The target is a bacterial phosphotyrosine protein phosphatase I domain-containing protein.

Target sequence: MRFLFVCTGNTCRSPIAERLARRLYPEHEWQSAGVMPLYELQPLSARVITEAGGSAEGFSGQDVHDLDLSQFDHVILIGETARNHSGPLPEGVGQHIWYIFDPYNAIGTDEERLEIYREAREEILSHLEELASELGLEKASAG

Starting binder sequence: NDEEKLSRKERRRLRKQEKAYKILVKAYRIFRRAQKLYKKFGKKVLKKLVKKAKELYKEMYDYYEKGDFDKFQKVASGKLEDLEDEVDDADDLQ

Predicted complex (target, then binder):
């Protein structure tokens, strides 16, 4: 199946979801986009992806409005801005809404900020596991 | 209605956020116009314009995401209109 994660900036939540879903469920296609992308991956997003065994390589960002959404089986809207400003999805596309805080402007020391990104990652992974269970997706074999 | 259960402070914040969102969309679209001009024509002056537009957009995005709408408005005031004029002028010269 083909999946799209959408958040506001396509720089934190949706890239983390995309890259960890690719690692955990490699038999499916996973992409991400933003309502208003920054066209860059935050360094702490890359850090928490690689900590969890995903790849941050080759990320460039994309605008959800440039995509033909009918190509996806499921679209996951992450956060209030993505929910409110992505519009109704084409008929036949599964819609999912995840309320996960945006770590983009986490406040604190470098370690405190990193921990906030890790918490967002863990929420993403929890929602991803629920989605996979609902859809009958099988995890990659333990390596 | 769920909005009626919000405190007065929360309602004011949501109104400020909604107003700022419209301005942020404008900044994003100006940045995208600069990107399209550079992609089409490839000129060095257009590459500098893309960088300038992205920097303003990112600064406004940062304040928007923090919920610091006073600083958001301060950064947007004057700078956004000047940048739109620069992009308009660049577009006209092509």
């Amino acid at each position: 199946m083909r999946f799209l994660f959408v958040c506001t900036g396509n720089t934190c939540r949706s890239p983390i979801a995309e890259r960890l879903a690719r690692r955990l469920y490699p038999e499916h296609e996973w992409q991400s986009a933003g309502v208003m992308p920054l066209y860059e991956l935050q360094p702490l997003s890359a850090r928490v992806i690689t900590e969890a065994g995903g790849s941050a390589e080759g990320f460039s960002g994309q605008d959800v409005h440039d995509l033909d959404l009918s190509q996806f089986d499921h679209v996951i809207l992450i956060g209030e801005t993505a929910r409110n400003h992505s519009g109704p999805l084409p008929e036949g596309v599964g819609q999912h809404i995840w309320y996960i805080f945006d770590p983009y402007n986490a406040i604190g020391t470098d370690e405190e900020r990193l921990e906030i990104y890790r918490e967002a990652r863990e929420e993403i992974l929890s929602h991803l596991e629920e989605l996979a269970s609902e859809l009958g997706l099988e995890k990659a074999s333990a390596g | 209605n769920d909005e009626e259960k919000l405190s007065r402070k929360e309602r004011r914040r949501l109104r400020k956020q909604e107003k700022a969102y419209k301005i942020l969309v404008k900044a994003y679209r100006i940045f995208r116009r600069a990107q399209k001009l550079y992609k089409k024509f490839g000129k060095k002056v257009l590459k500098k314009l893309v960088k300038k537009a992205k920097e303003l957009y990112k600064e406004m995005y940062d304040y928007y995401e923090k919920g610091d709408f006073d600083k958001f408005q301060k950064v947007a005031s004057g700078k956004l209109e000047d940048l739109e004029d620069e992009v308009d002028d660049a577009d006209d010269l092509q």

Every structure and every change in binding described here is a computer prediction rather than an observation.

Should the binder mutant Q17R/Y28H be considered a gain-of-binding variant?

Prediction: Yes, it gains binding over the starting design and becomes the incumbent, the design that later mutants build on and are compared with. Both substitutions lie in helix 1, where position 17 makes no lasting target contact before or after. H28 keeps the tyrosine's contacts with target M36 and P37 and its hydrogen bond to Y39, but loses the bond to D63. Binder V25 and Y57 now touch M36, and Y57 gains a hydrogen bond to the P37 backbone. The smaller ring may let this target loop settle closer, though neither substitution is tested alone.

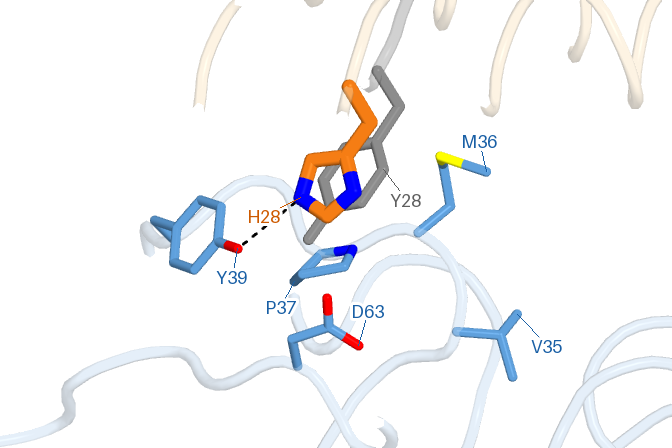
Y28H beside target M36, P37, Y39 and D63, with the old side chain gray, the new one orange and target residues blue. Each close-up shows one of several predicted models, with close polar atoms joined by dashes; the text counts only contacts that most of the models share.

Is binding to the target diminished in the Y21F/Y57H mutant?

Prediction: Yes, greatly diminished. In helix 1, F21 still lies against target M36, T81 and H85, as the tyrosine did. In helix 2, H57 touches M36 but gives up the contact with P37 and the hydrogen bonds to the backbone of M36 and P37. The shorter reach of histidine is the likelier cause, but the pairing leaves that open.

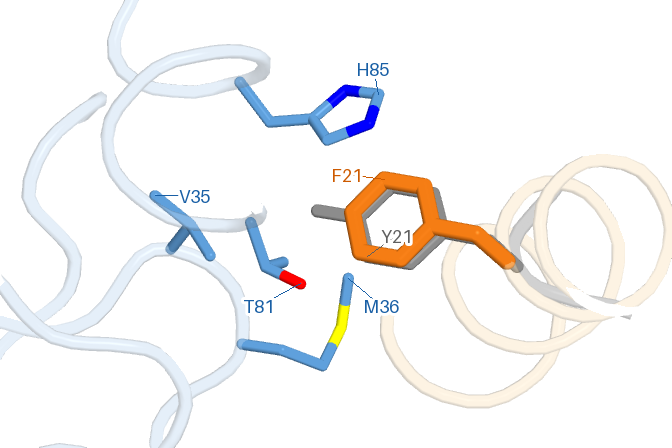
Y21F with target V35, M36, T81 and H85.

How does K54E/E65L change binding to the target?

Prediction: It erodes binding severely. In helix 2, K54 only grazed target L38, whereas E54 puts a negative charge near target E40. L65 removes a similar repulsion with target D102, keeps contact with Y104 and reaches N105. The new repulsion may outweigh the relief, or leucine may suit its partly polar surroundings poorly.

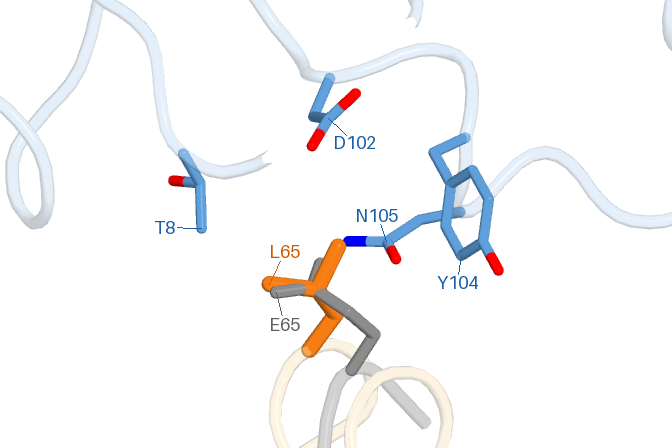
E65L with target T8, D102, Y104 and N105.

In which direction, if any, does binding move for L24M/V25M?

Prediction: There is no appreciable change, and the incumbent stays. These helix 1 neighbors touch target M36 both before and after becoming methionines. Binder Y64 gains contact with M36 while H28 loses it, among other small rearrangements. The patch seems to tolerate different nonpolar shapes without rewarding extra length.

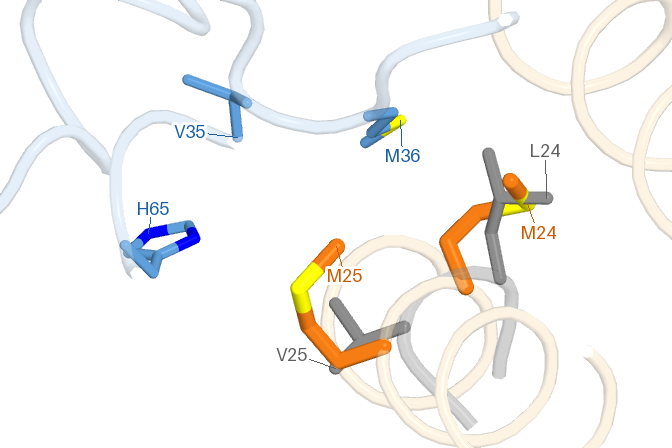
L24M and V25M with target V35, M36 and H65.

Does Y57F count as a gain-of-binding mutant?

Prediction: No, it loses a great deal of binding. F57 rests against target M36 and L38, but without a hydroxyl it cannot hydrogen-bond to the backbone of M36 and P37. Binder H28 also loses its bond to target Y39. Since only the hydroxyl is removed, that group probably anchors the target loop in a way that a ring alone cannot.

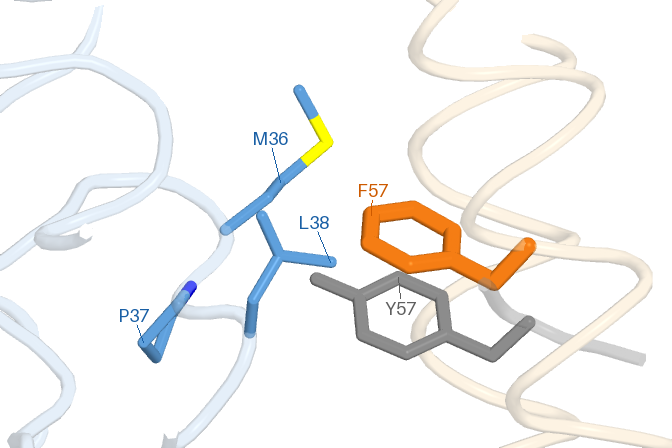
Y57F with target M36, P37 and L38.

Does the H28F/Y61L mutant show diminished binding?

Prediction: Yes, sharply diminished. Y61, in helix 2, nestles among target T8, G9, M36, L38 and Y104 and hydrogen-bonds to the G9 backbone, while L61 merely brushes T8 and Y104. F28 contacts target M36, P37 and Y39 but cannot keep the hydrogen bond to Y39. Vacating the tyrosine's niche looks like the larger cost, though both substitutions may contribute.

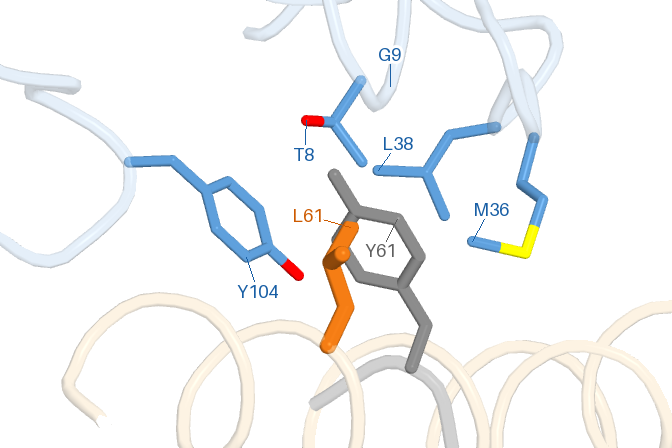
Y61L with target T8, G9, M36, L38 and Y104.

What does R32A do to binding?

Prediction: It erodes binding. R32, in helix 1, forms salt bridges with target D63 and D66, whereas alanine makes no lasting contact. A positive charge facing this acidic patch plausibly helps draw the proteins together.

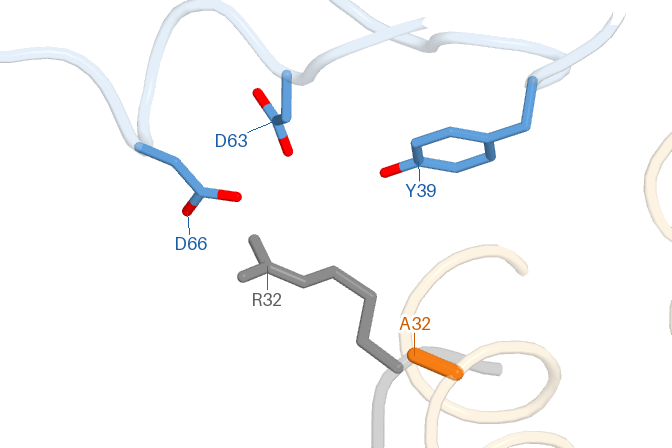
R32A with target Y39, D63 and D66.

Which way, if either, does F31Y/E65A shift binding?

Prediction: Neither way; binding stays about level and the incumbent is kept. In helix 1, Y31 leans on target Y39 just as phenylalanine did. A65 removes the negative charge near target D102, still touches Y104 and bonds to N105 through its backbone. Each substitution may be harmless, or their effects may cancel.

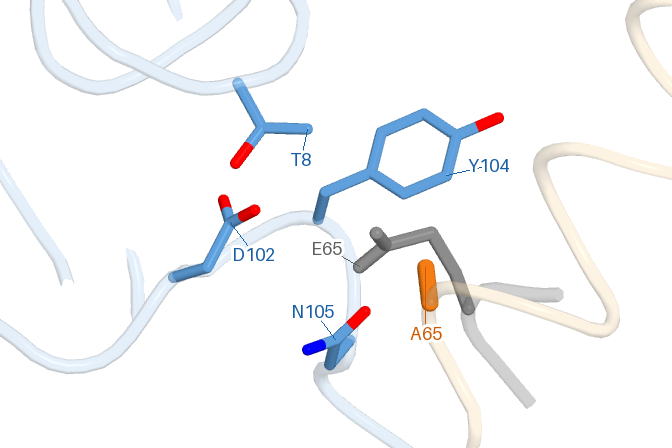
E65A with target T8, D102, Y104 and N105.

Should Y61N be regarded as gaining binding?

Prediction: No, it loses binding. Asparagine only skims target T8, D102 and N105, giving up the tyrosine's broad nonpolar contact and its hydrogen bond to the G9 backbone. The binder shifts on the target, and its H28 loses the bond to target Y39. The large ring seems to help fix the binder's position.

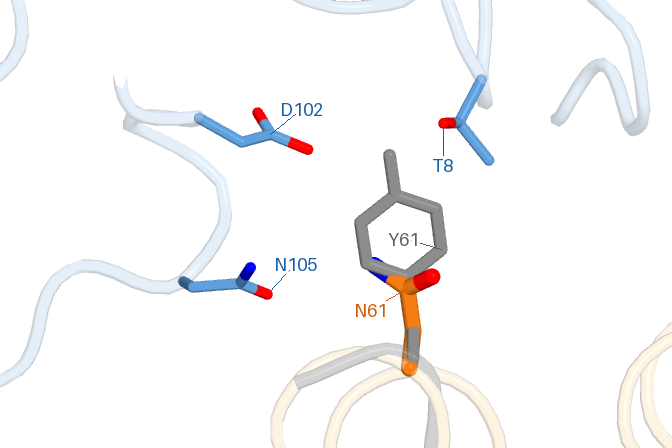
Y61N with target T8, D102 and N105, the old binder laid onto the new pose.

Is binding diminished by E18Y/K66H?

Prediction: Yes, diminished. E18, in helix 1, has only a glancing contact with target H85, and Y18 has no persistent one. In helix 2, binder position 66 hardly reaches target N105 as either lysine or histidine. Binder Y57 loses contact with target P37, but these small differences do not clearly explain the result.

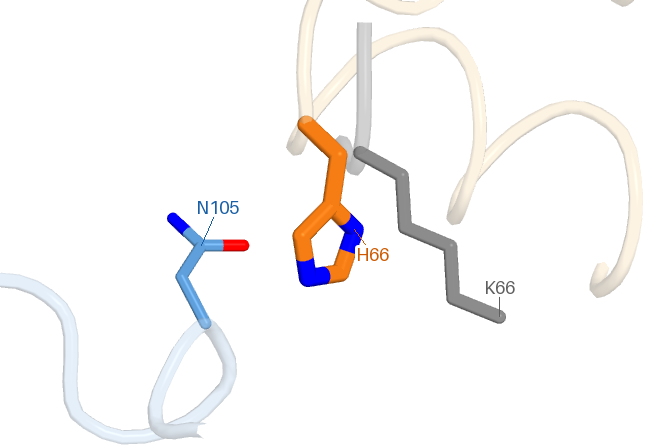
K66H with target N105.

How is binding affected by V25I/F31Q?

Prediction: It is heavily eroded. I25 touches target M36 as valine did, but Q31 retains little of the phenylalanine's contact with target Y39. Binder R32 also loses its salt bridge to target D63. Since tyrosine was tolerated at 31 in an earlier pair, losing the aromatic ring is the more plausible cause, although it is not isolated.

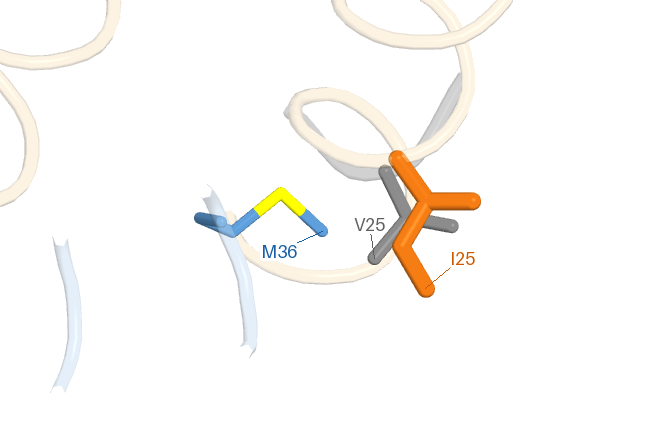
V25I with target M36.

What is the direction of any change in binding for Y21Q?

Prediction: Steeply downward; binding deteriorates. Y21 spreads across target M36, T81 and H85. Glutamine hydrogen-bonds to T81 and H85 but leaves M36, and binder Y61 loses touch with M36 too. New hydrogen bonds apparently cannot replace a broad ring covering a nonpolar side chain.

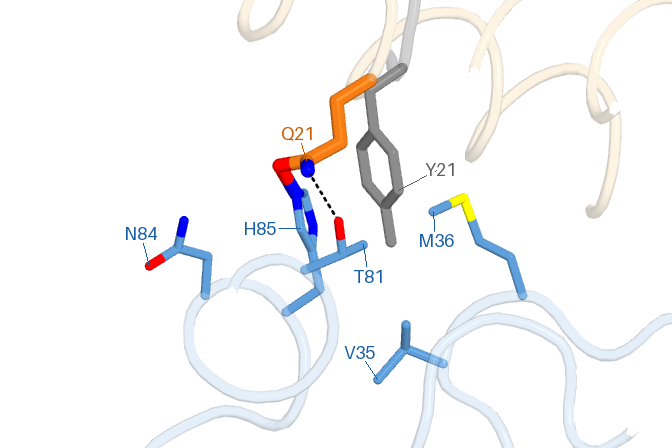
Y21Q with target V35, M36, T81, N84 and H85.

Is R32E/Y57L a gain-of-binding mutant?

Prediction: No, it loses binding badly. The complex cannot be modelled reliably, so the new contacts are unknown. Glutamate reverses the charge that paired with target D63 and D66, and leucine lacks the hydroxyl that held the backbone of target M36 and P37. Either substitution could be responsible.

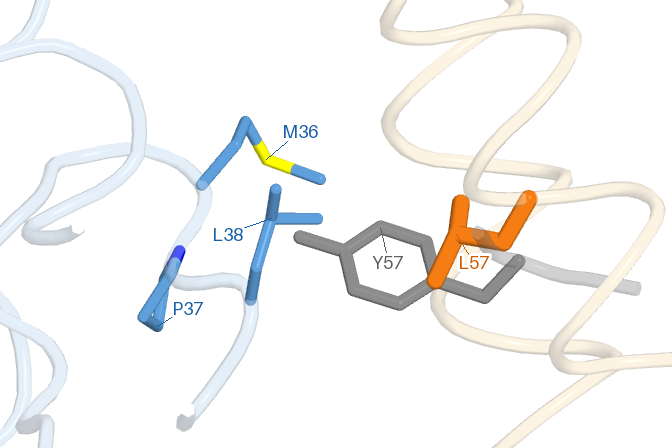
Y57L with target M36, P37 and L38.

Does E18Y/K58Y diminish binding to the target?

Prediction: Yes, it does. Y18 now lies against target H85, which glutamate scarcely reached. In helix 2, Y58 trades the lysine's salt bridge with target E40 for contact with L38 and E40 and hydrogen bonds to E40 and the L38 backbone. A richer set of contacts is evidently no guarantee. The lost positive charge may matter, but E18Y is shared with an earlier unfavorable pair and could also be at fault.

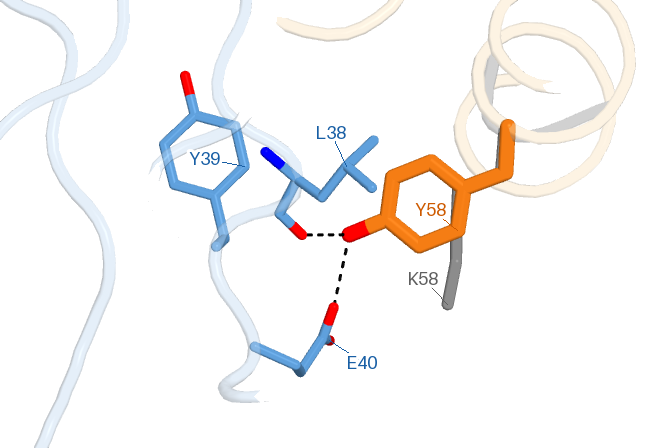
K58Y with target L38, Y39 and E40.

What effect does R32H have on binding?

Prediction: It erodes binding strongly. Histidine, shorter and mostly uncharged, exchanges the salt bridges with target D63 and D66 for a hydrogen bond to Y39. Binder H28 and Y57 both lose contact with target P37. The missing charge may again matter, and the disturbance at P37 could be why histidine fares worse than alanine.

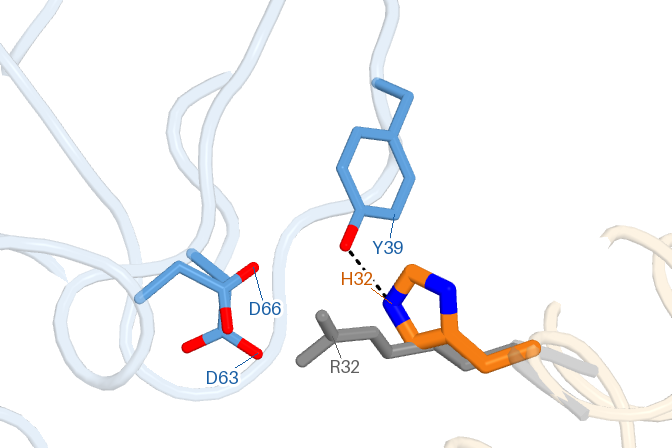
R32H with target Y39, D63 and D66.

For F31Y/Y61T, does binding go up, down or neither?

Prediction: Far downward; binding deteriorates. No dependable arrangement of the complex emerges. F31Y previously kept the contact with target Y39, so suspicion falls on threonine, which is probably too short to fill the space between target G9, L38 and Y104.

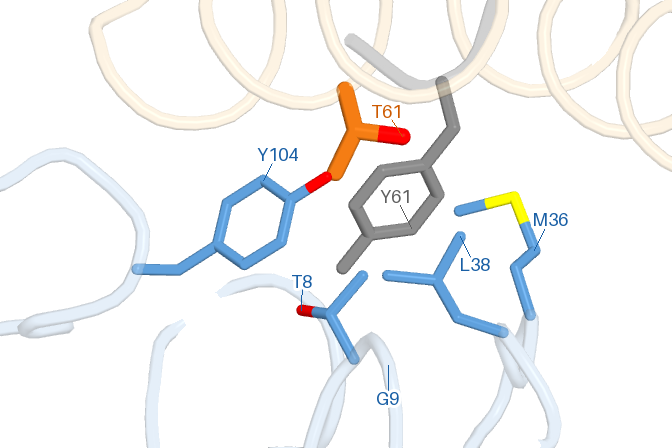
Y61T with target T8, G9, M36, L38 and Y104.

Should E65Q be considered a gain-of-binding mutant?

Prediction: Yes, it gains binding and becomes the incumbent. Glutamate held a negative charge close to target D102. Glutamine, nearly the same shape, donates a hydrogen bond to D102 and keeps the contact with Y104. Turning repulsion into attraction probably explains the result. Alanine and leucine, each tried in a pair, also removed the charge but could not offer that side-chain bond.

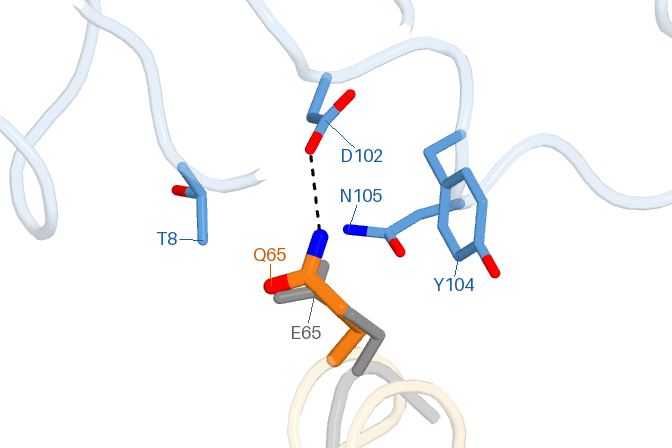
E65Q with target T8, D102, Y104 and N105.

Is binding to the target diminished in the L24A/R32K mutant?

Prediction: No; it is enhanced, and this mutant becomes the incumbent. A24 still touches target M36. Binder Y64 now reaches M36 and T81, hydrogen-bonding to T81, and binder E18 bonds to target H85, while V25 and H28 leave M36. K32 gives up the salt bridges with target D63 and D66 and only brushes Y39, so those bridges are not indispensable. Lysine may preserve a longer-range attraction while alanine makes room around M36, but neither substitution can be credited separately.

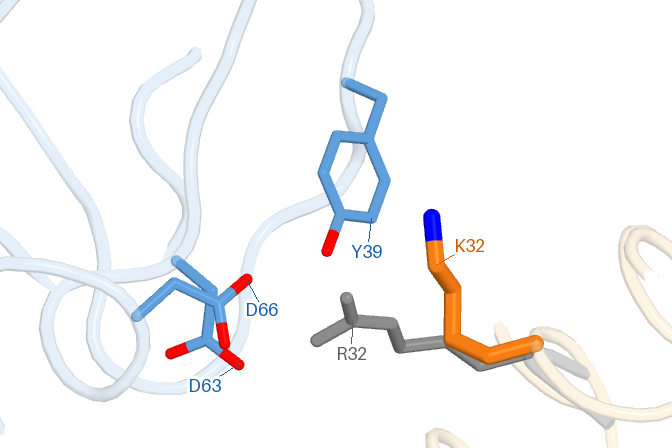
R32K with target Y39, D63 and D66.

This incumbent is the best design overall. It carries Q17R, L24A, Y28H, R32K and E65Q, and is predicted to bind far better than the starting design, with a confidently modelled interface.

Final binder sequence: NDEEKLSRKERRRLRKREKAYKIAVKAHRIFKRAQKLYKKFGKKVLKKLVKKAKELYKEMYDYYQKGDFDKFQKVASGKLEDLEDEVDDADDLQ

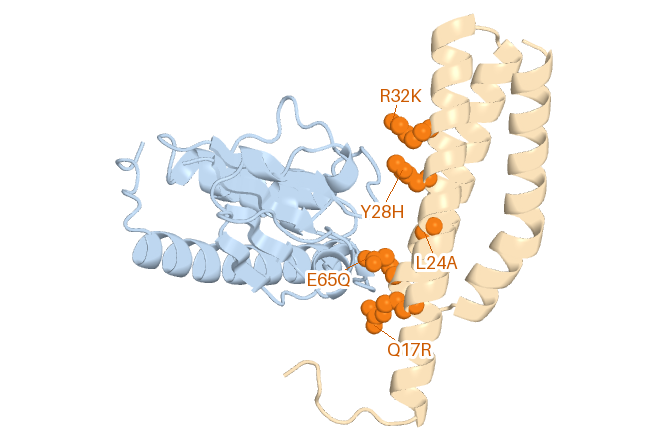
The whole final complex, with the target pale blue, the binder pale orange and side chains that differ from the start as orange spheres.

The predictions favor a binder that surrounds the target's M36 to Y39 loop with aromatic side chains, above all tyrosines at 21, 57 and 61. Binder Y21 covers target M36, T81 and H85. Y57 appears to need its hydroxyl for the backbone of M36 and P37, and Y61 fills the niche lined by T8, G9, L38 and Y104 while bonding to G9. The best design also places H28 and F31 against target Y39, and a small nonpolar A24 beside M36, which binder Y64 also reaches.

Around this core, the predictions favor respecting the target's acidic residues. That means glutamine at binder position 65 to bond with D102, a positive side chain at 32 toward D63 and D66, and, less certainly, lysines at 54 and 58 near E40. They argue against shrinking the key tyrosines, stripping the hydroxyl from Y57, placing acid opposite acid, or judging a substitution only by the contacts it adds.